The starting design was a 65-residue minibinder that laid its short strand along an exposed strand of the target and rested its second helix on the adjoining surface. The target was an integron-associated effector binding protein domain-containing protein from Thermodesulfobacteriota, possibly just one domain of it. All structures and binding effects here were computed, not measured.

Target sequence: MARKKLEESEYEAYFDSLSKGMKEQVAEIEVMAVGIMDKEQTGWIPCYGISYDPPEKTISIMCEYIDHNIKKPREVWVKESDSGIAAIEITGAEGYIHLLKFKEPVAI

Starting binder: GYDLLRAYYERIRAAASEENRPLVSVAFYAVIFRGSDDVDIRVHPRGYPRLERFYRAFREFAARN

Binder Asp38, Asp40, Arg42 and His44 paired backbone to backbone with target Lys71, Asn69, Asp67 and Tyr65. From the second helix, Leu23, Val26, Tyr29 and Phe33 covered a patch including target Val31, Thr42, Tyr65 and Tyr96. From the first, Tyr2 and Arg6 engaged target Glu40. Each candidate was built on, and compared with, the best design so far, the incumbent.

Variant I32R + V39Y behaved as a compromised binder in the predictions. Arg32, in the second helix, lay against target Glu40 as isoleucine had, without forming a salt bridge. On the binder strand, Tyr39 kept target His98 but traded His68 for Tyr96, which binder Phe33 stopped touching. The larger ring may have crowded that corner, though neither mutation was tested alone.

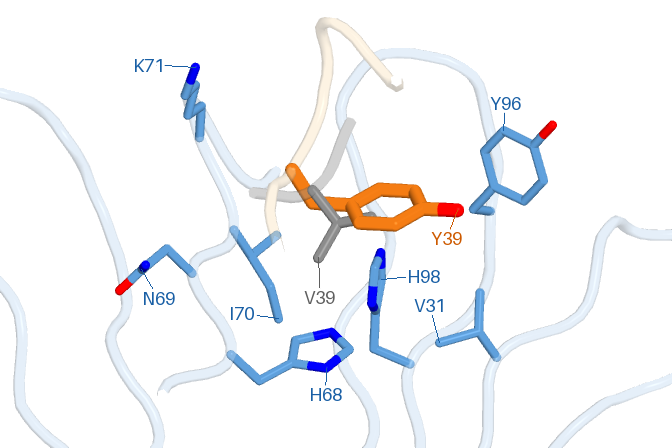
V39Y, with the old side chain in gray, the new in orange, and target residues including His68, Tyr96 and His98 in blue. Throughout, dashed lines are the polar contacts of just the one model drawn; the text counts only contacts that most of the models share.

In silico, L23V + V26T left affinity about the same, so the starting design stayed. Both helix positions still touched target Tyr65, while position 26 exchanged target Thr42 for Ile66. Small branched side chains appeared tolerable here.

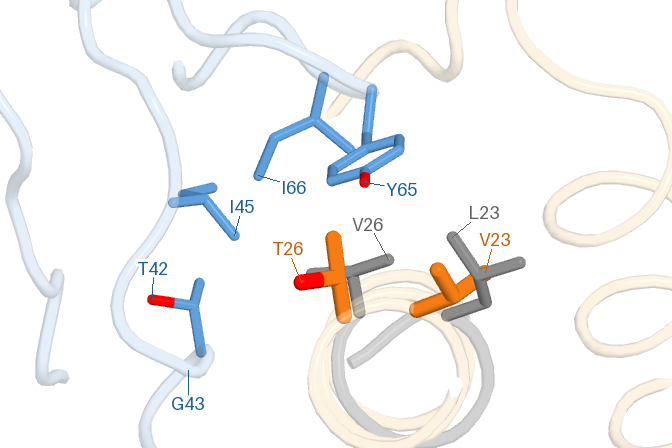
L23V and V26T beside target Thr42, Tyr65 and Ile66.

Our model estimated that F28N + D37L made little difference to binding, and the pair was dropped. Binder position 28 only grazed target Glu40 either way. Leu37 removed a negative loop charge near target Glu94 but also gave up the packing there, so the effects may have cancelled.

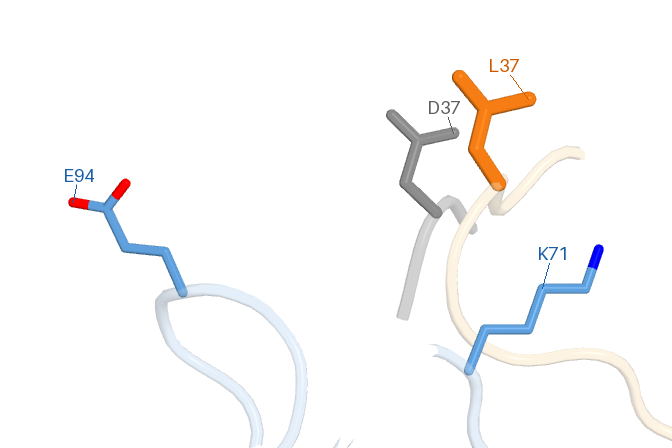
D37L with target Lys71 and Glu94.

Variant D3R + I32V was predicted to be an improved binder and became the incumbent. Val32 rested on target Met37 instead of Glu40, and binder Tyr2 gained packing against that glutamate. Arg3, in the first helix, had no stable partner in this structure, although replacing an acid with a base plausibly suited the acidic target loop nearby. Either mutation could have been responsible.

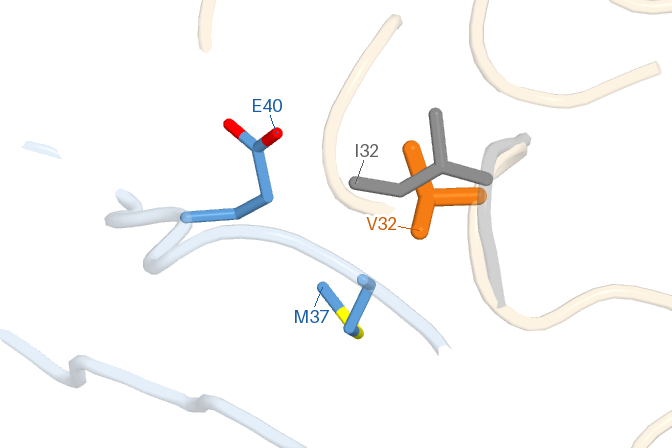
I32V with target Met37 and Glu40.

In silico, L23M + D38L lowered affinity sharply. In the incumbent, Leu23 touched target Tyr65, while the binder's Asp38 sat against target Ala93 and paired with the Lys71 backbone. The candidate could not be placed reliably on the target, so there were no new contacts to explain the loss.

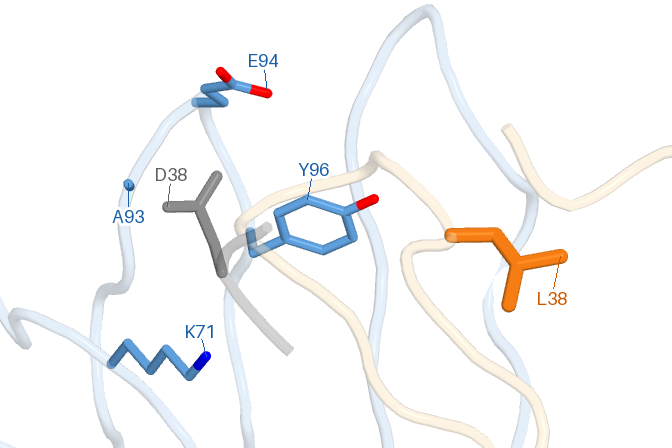
D38L, overlaid on the incumbent's pose, near target Lys71, Ala93, Glu94 and Tyr96.

Our model estimated that V39G + L51P greatly diminished binding. Binder Val39 had contacted target Tyr96 and His98, and Leu51, in the third helix, had contacted target Tyr65. Again no trustworthy pose emerged. Glycine tends to loosen strands and proline to break helices, so the binder's own fold may have suffered.

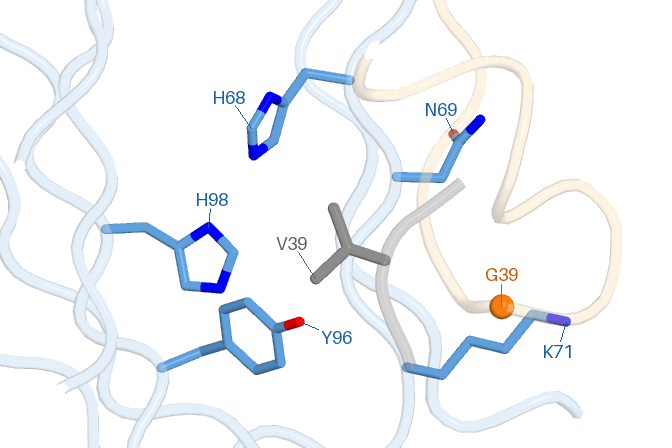
V39G, overlaid on the incumbent's pose, near target His68, Tyr96 and His98.

Variant V26L + Y29M behaved as a stronger binder in the model, and both mutations were carried forward. Where the incumbent's Val26 reached only target Tyr65, leucine also reached Thr42, Ile45 and Ile66. Met29 kept target Val31, Glu40, Gln41 and Thr42 but surrendered Ile66 and the hydrogen bond to His68. Binder Arg6 gained a salt bridge to target Asp38, and Arg3 also bridged to it in this new incumbent. Broader packing and better charge pairing may both have contributed.

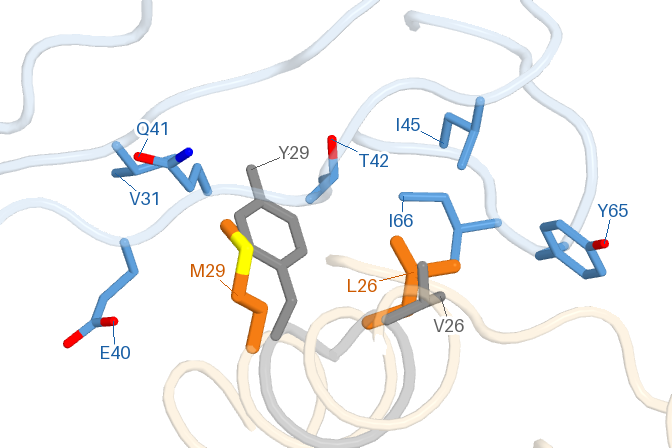
V26L and Y29M against target Val31, Glu40, Thr42, Ile45, Tyr65 and Ile66.

In silico, R3L + I41T cut affinity substantially. Leu3 lost the salt bridge to target Asp38. In the binder strand, Ile41 had packed against target Ile66 and His68; threonine kept the former and hydrogen-bonded to the latter. That bond may have been poor payment for nonpolar contact, though the lost charge could also explain the drop.

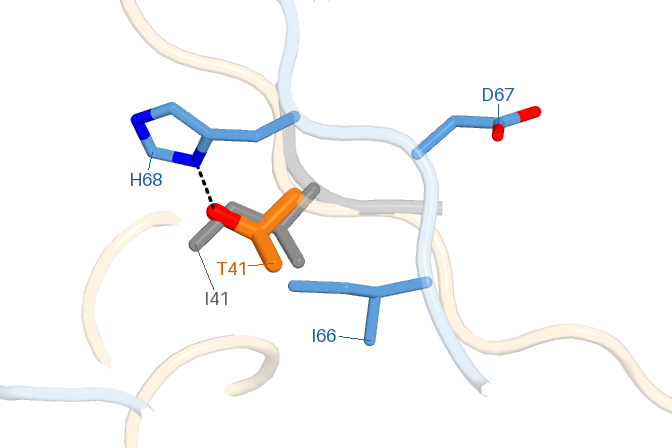
I41T opposite target Ile66, Asp67 and His68.

Our model estimated that R3K + F33Y diminished binding. Lys3 kept the charge but not the bridge to target Asp38, perhaps because it lacks arginine's reach and forked head. Tyr33 retained target Val31, Met37 and Tyr96 and added Glu40, but brought a hydroxyl into a largely nonpolar spot.

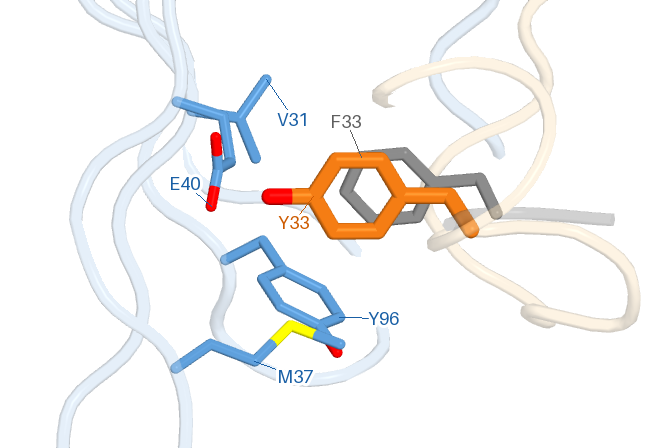
F33Y among target Val31, Met37, Glu40 and Tyr96.

Variant D38I + Y48H came out as a weaker binder in the prediction. Binder Ile38 preserved the backbone bond to target Lys71 and touched Ala93, Glu94 and Tyr96. In the loop after the binder strand, His48 held target Tyr65 but lost Glu64. The smaller ring may have cost packing, or the binder loop may have needed aspartate at 38 for its shape.

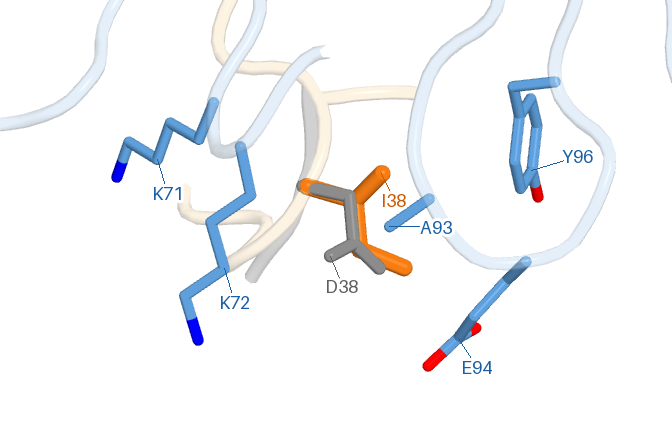
D38I near target Lys71, Ala93, Glu94 and Tyr96.

In silico, P22K + D40H did not appreciably alter affinity, and neither was kept. Binder Pro22 had merely brushed target Thr42, whereas lysine met Ile45 and hydrogen-bonded to the Trp44 backbone, with no evident payoff. His40 held target Asn69 through its main chain just as aspartate had, which probably explains the tolerance there.

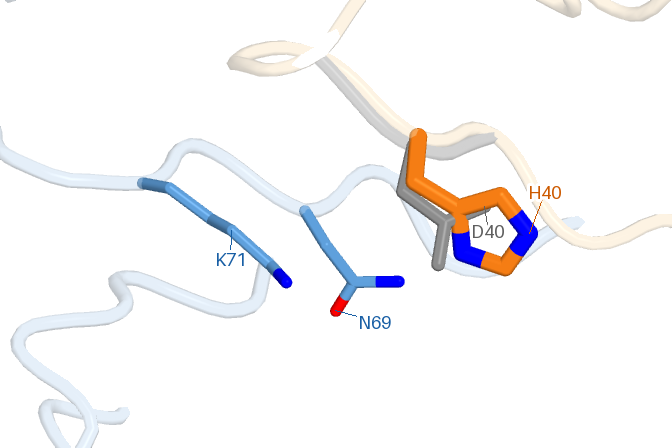
D40H beside target Asn69 and Lys71.

Our model estimated that Y2W + Y9S weakened binding. Binder Tyr2 had packed against target Met37 and hydrogen-bonded to Glu40 and the Asp38 backbone. Tryptophan, bulkier and without the hydroxyl, sustained none of this. Ser9 lost only a glancing contact with target Glu40, making position 2 the likelier cause, although Tyr9 might have supported the fold.

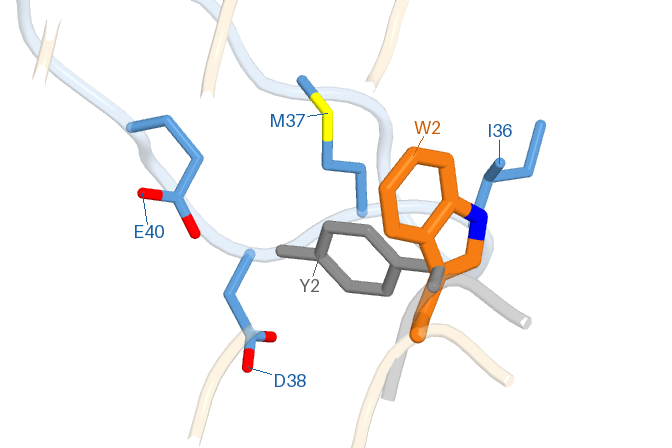
Y2W with target Ile36, Met37, Asp38 and Glu40.

Variant M29Y + D40Y was modelled as roughly equivalent to the incumbent, which stayed. Tyr29 regained target Ile66 and the His68 hydrogen bond, and Tyr40 added packing on target Asn69 while preserving the strand pairing. Binder Arg6, however, lost its bridge to target Asp38, possibly offsetting those gains.

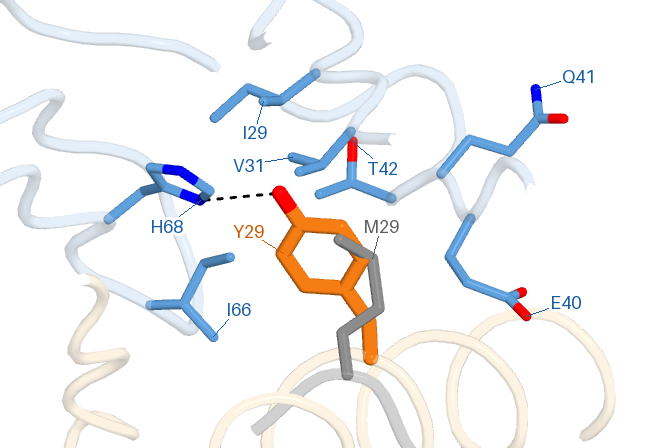
M29Y among target Val31, Glu40, Thr42, Ile66 and His68.

In silico, R3P + L26I reduced affinity. Ile26 touched the same target residues as leucine, whereas Pro3 forfeited the salt bridge to target Asp38 and binder Tyr2 lost its bond to that residue's backbone. The contacts therefore pointed toward the first helix, without ruling out a cost from isoleucine's shape.

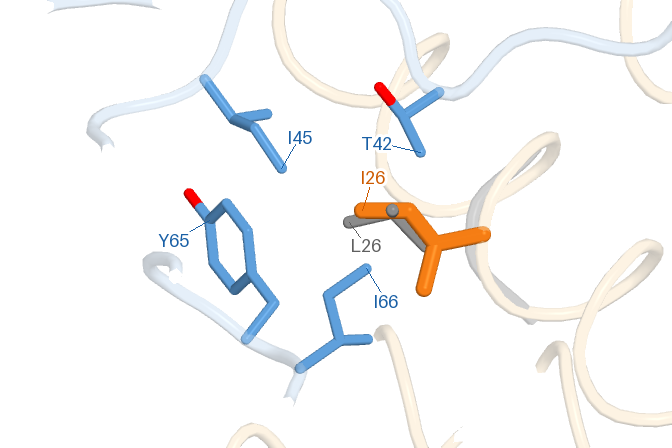
L26I against target Thr42, Ile45, Tyr65 and Ile66.

Our model estimated that R3M + F33Y severely diminished binding. Met3 could not bridge to target Asp38, and binder Tyr2 and Tyr33 both lost target Met37. This candidate differed from R3K + F33Y only at position 3, so its steeper fall suggested that positive charge helped there even without a persistent salt bridge.

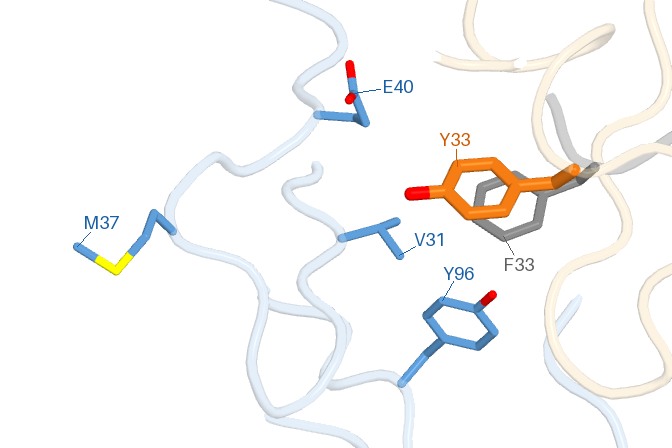
F33Y with target Val31, Met37, Glu40 and Tyr96.

Variant L26V + H44F behaved as a greatly improved binder in the model and took over as incumbent. Just past the binder strand, Phe44 kept histidine's backbone bond to target Tyr65 and its packing on Tyr65, Ile66 and Asp67, losing the hydrogen bond to Asp67. Val26 withdrew from target Ile45 and Tyr65, while binder Ser25 settled against Thr42. The contacts alone did not explain so large a gain. Plausibly, a more hydrophobic ring suited target Tyr65 and Ile66, and the smaller valine left it room.

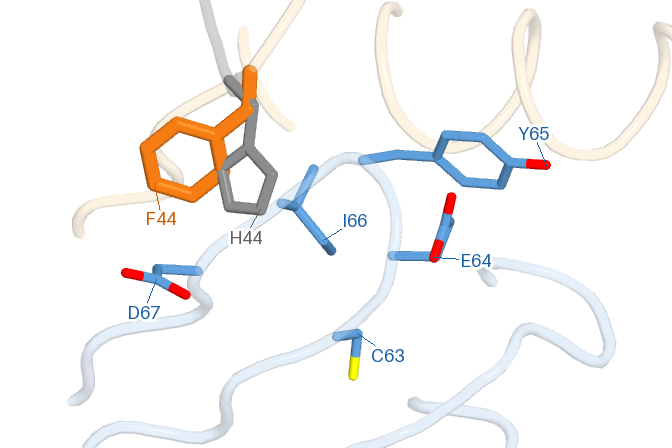
H44F alongside target Glu64, Tyr65, Ile66 and Asp67.

In silico, L23I + F33W lowered affinity by a wide margin. Ile23 still touched target Tyr65, but Trp33 lost target Met37, and neighbouring binder Met29 came off target Val31. The indole may have been too large for the space phenylalanine filled, although the mutations were not separated.

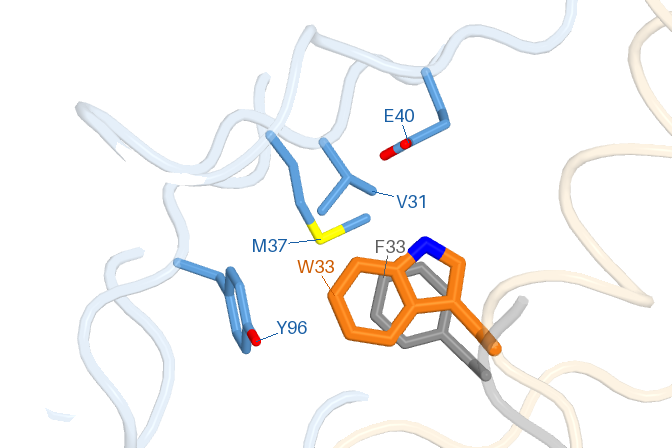
F33W near target Val31, Met37, Glu40 and Tyr96.

The best design overall carried D3R + Y29M + I32V + H44F, with position 26 back at valine. It was predicted to bind far better than the start, through a confidently modelled interface.

Final binder: GYRLLRAYYERIRAAASEENRPLVSVAFMAVVFRGSDDVDIRVFPRGYPRLERFYRAFREFAARN

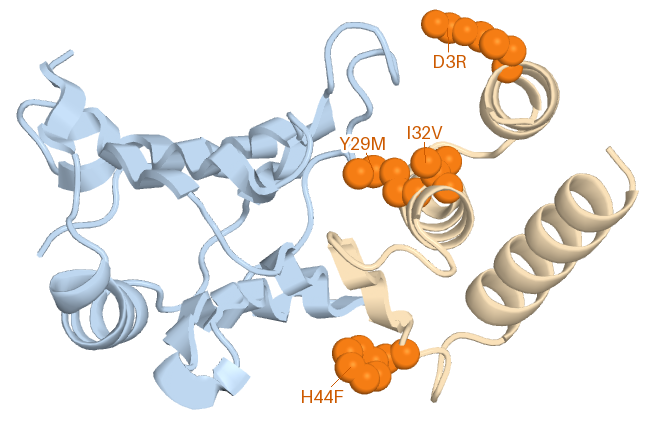
The final complex, with the target in pale blue, the binder in pale orange, and side chains that differ from the start as orange spheres.

For this target, the predictions favored a binder strand paired with the backbone from target Tyr65 to Lys71, with nonpolar side chains alongside: Val39 toward target Tyr96 and His98, Ile41 toward Ile66 and His68, and Phe44 toward Tyr65 and Ile66. Binder position 40, working through its backbone, accepted varied side chains. On the second helix, the favored set was Val26 (in company with Phe44), methionine or possibly tyrosine at 29, a compact Val32, and Phe33 against target Val31, Met37 and Tyr96. Binder Leu23, Tyr48 and Leu51 surrounded target Tyr65, while Tyr2, Arg3 and Arg6 offered hydrogen bonds and positive charge to target Asp38 and Glu40.

The predictions disfavored candidates that replaced binder Tyr2 or Arg3, enlarged Phe33, made Ile41 polar, put glycine or tyrosine at 39, turned the binder's Asp38 aliphatic, or introduced proline into a helix. Because mutations came in pairs, each of these single-position warnings remained an inference.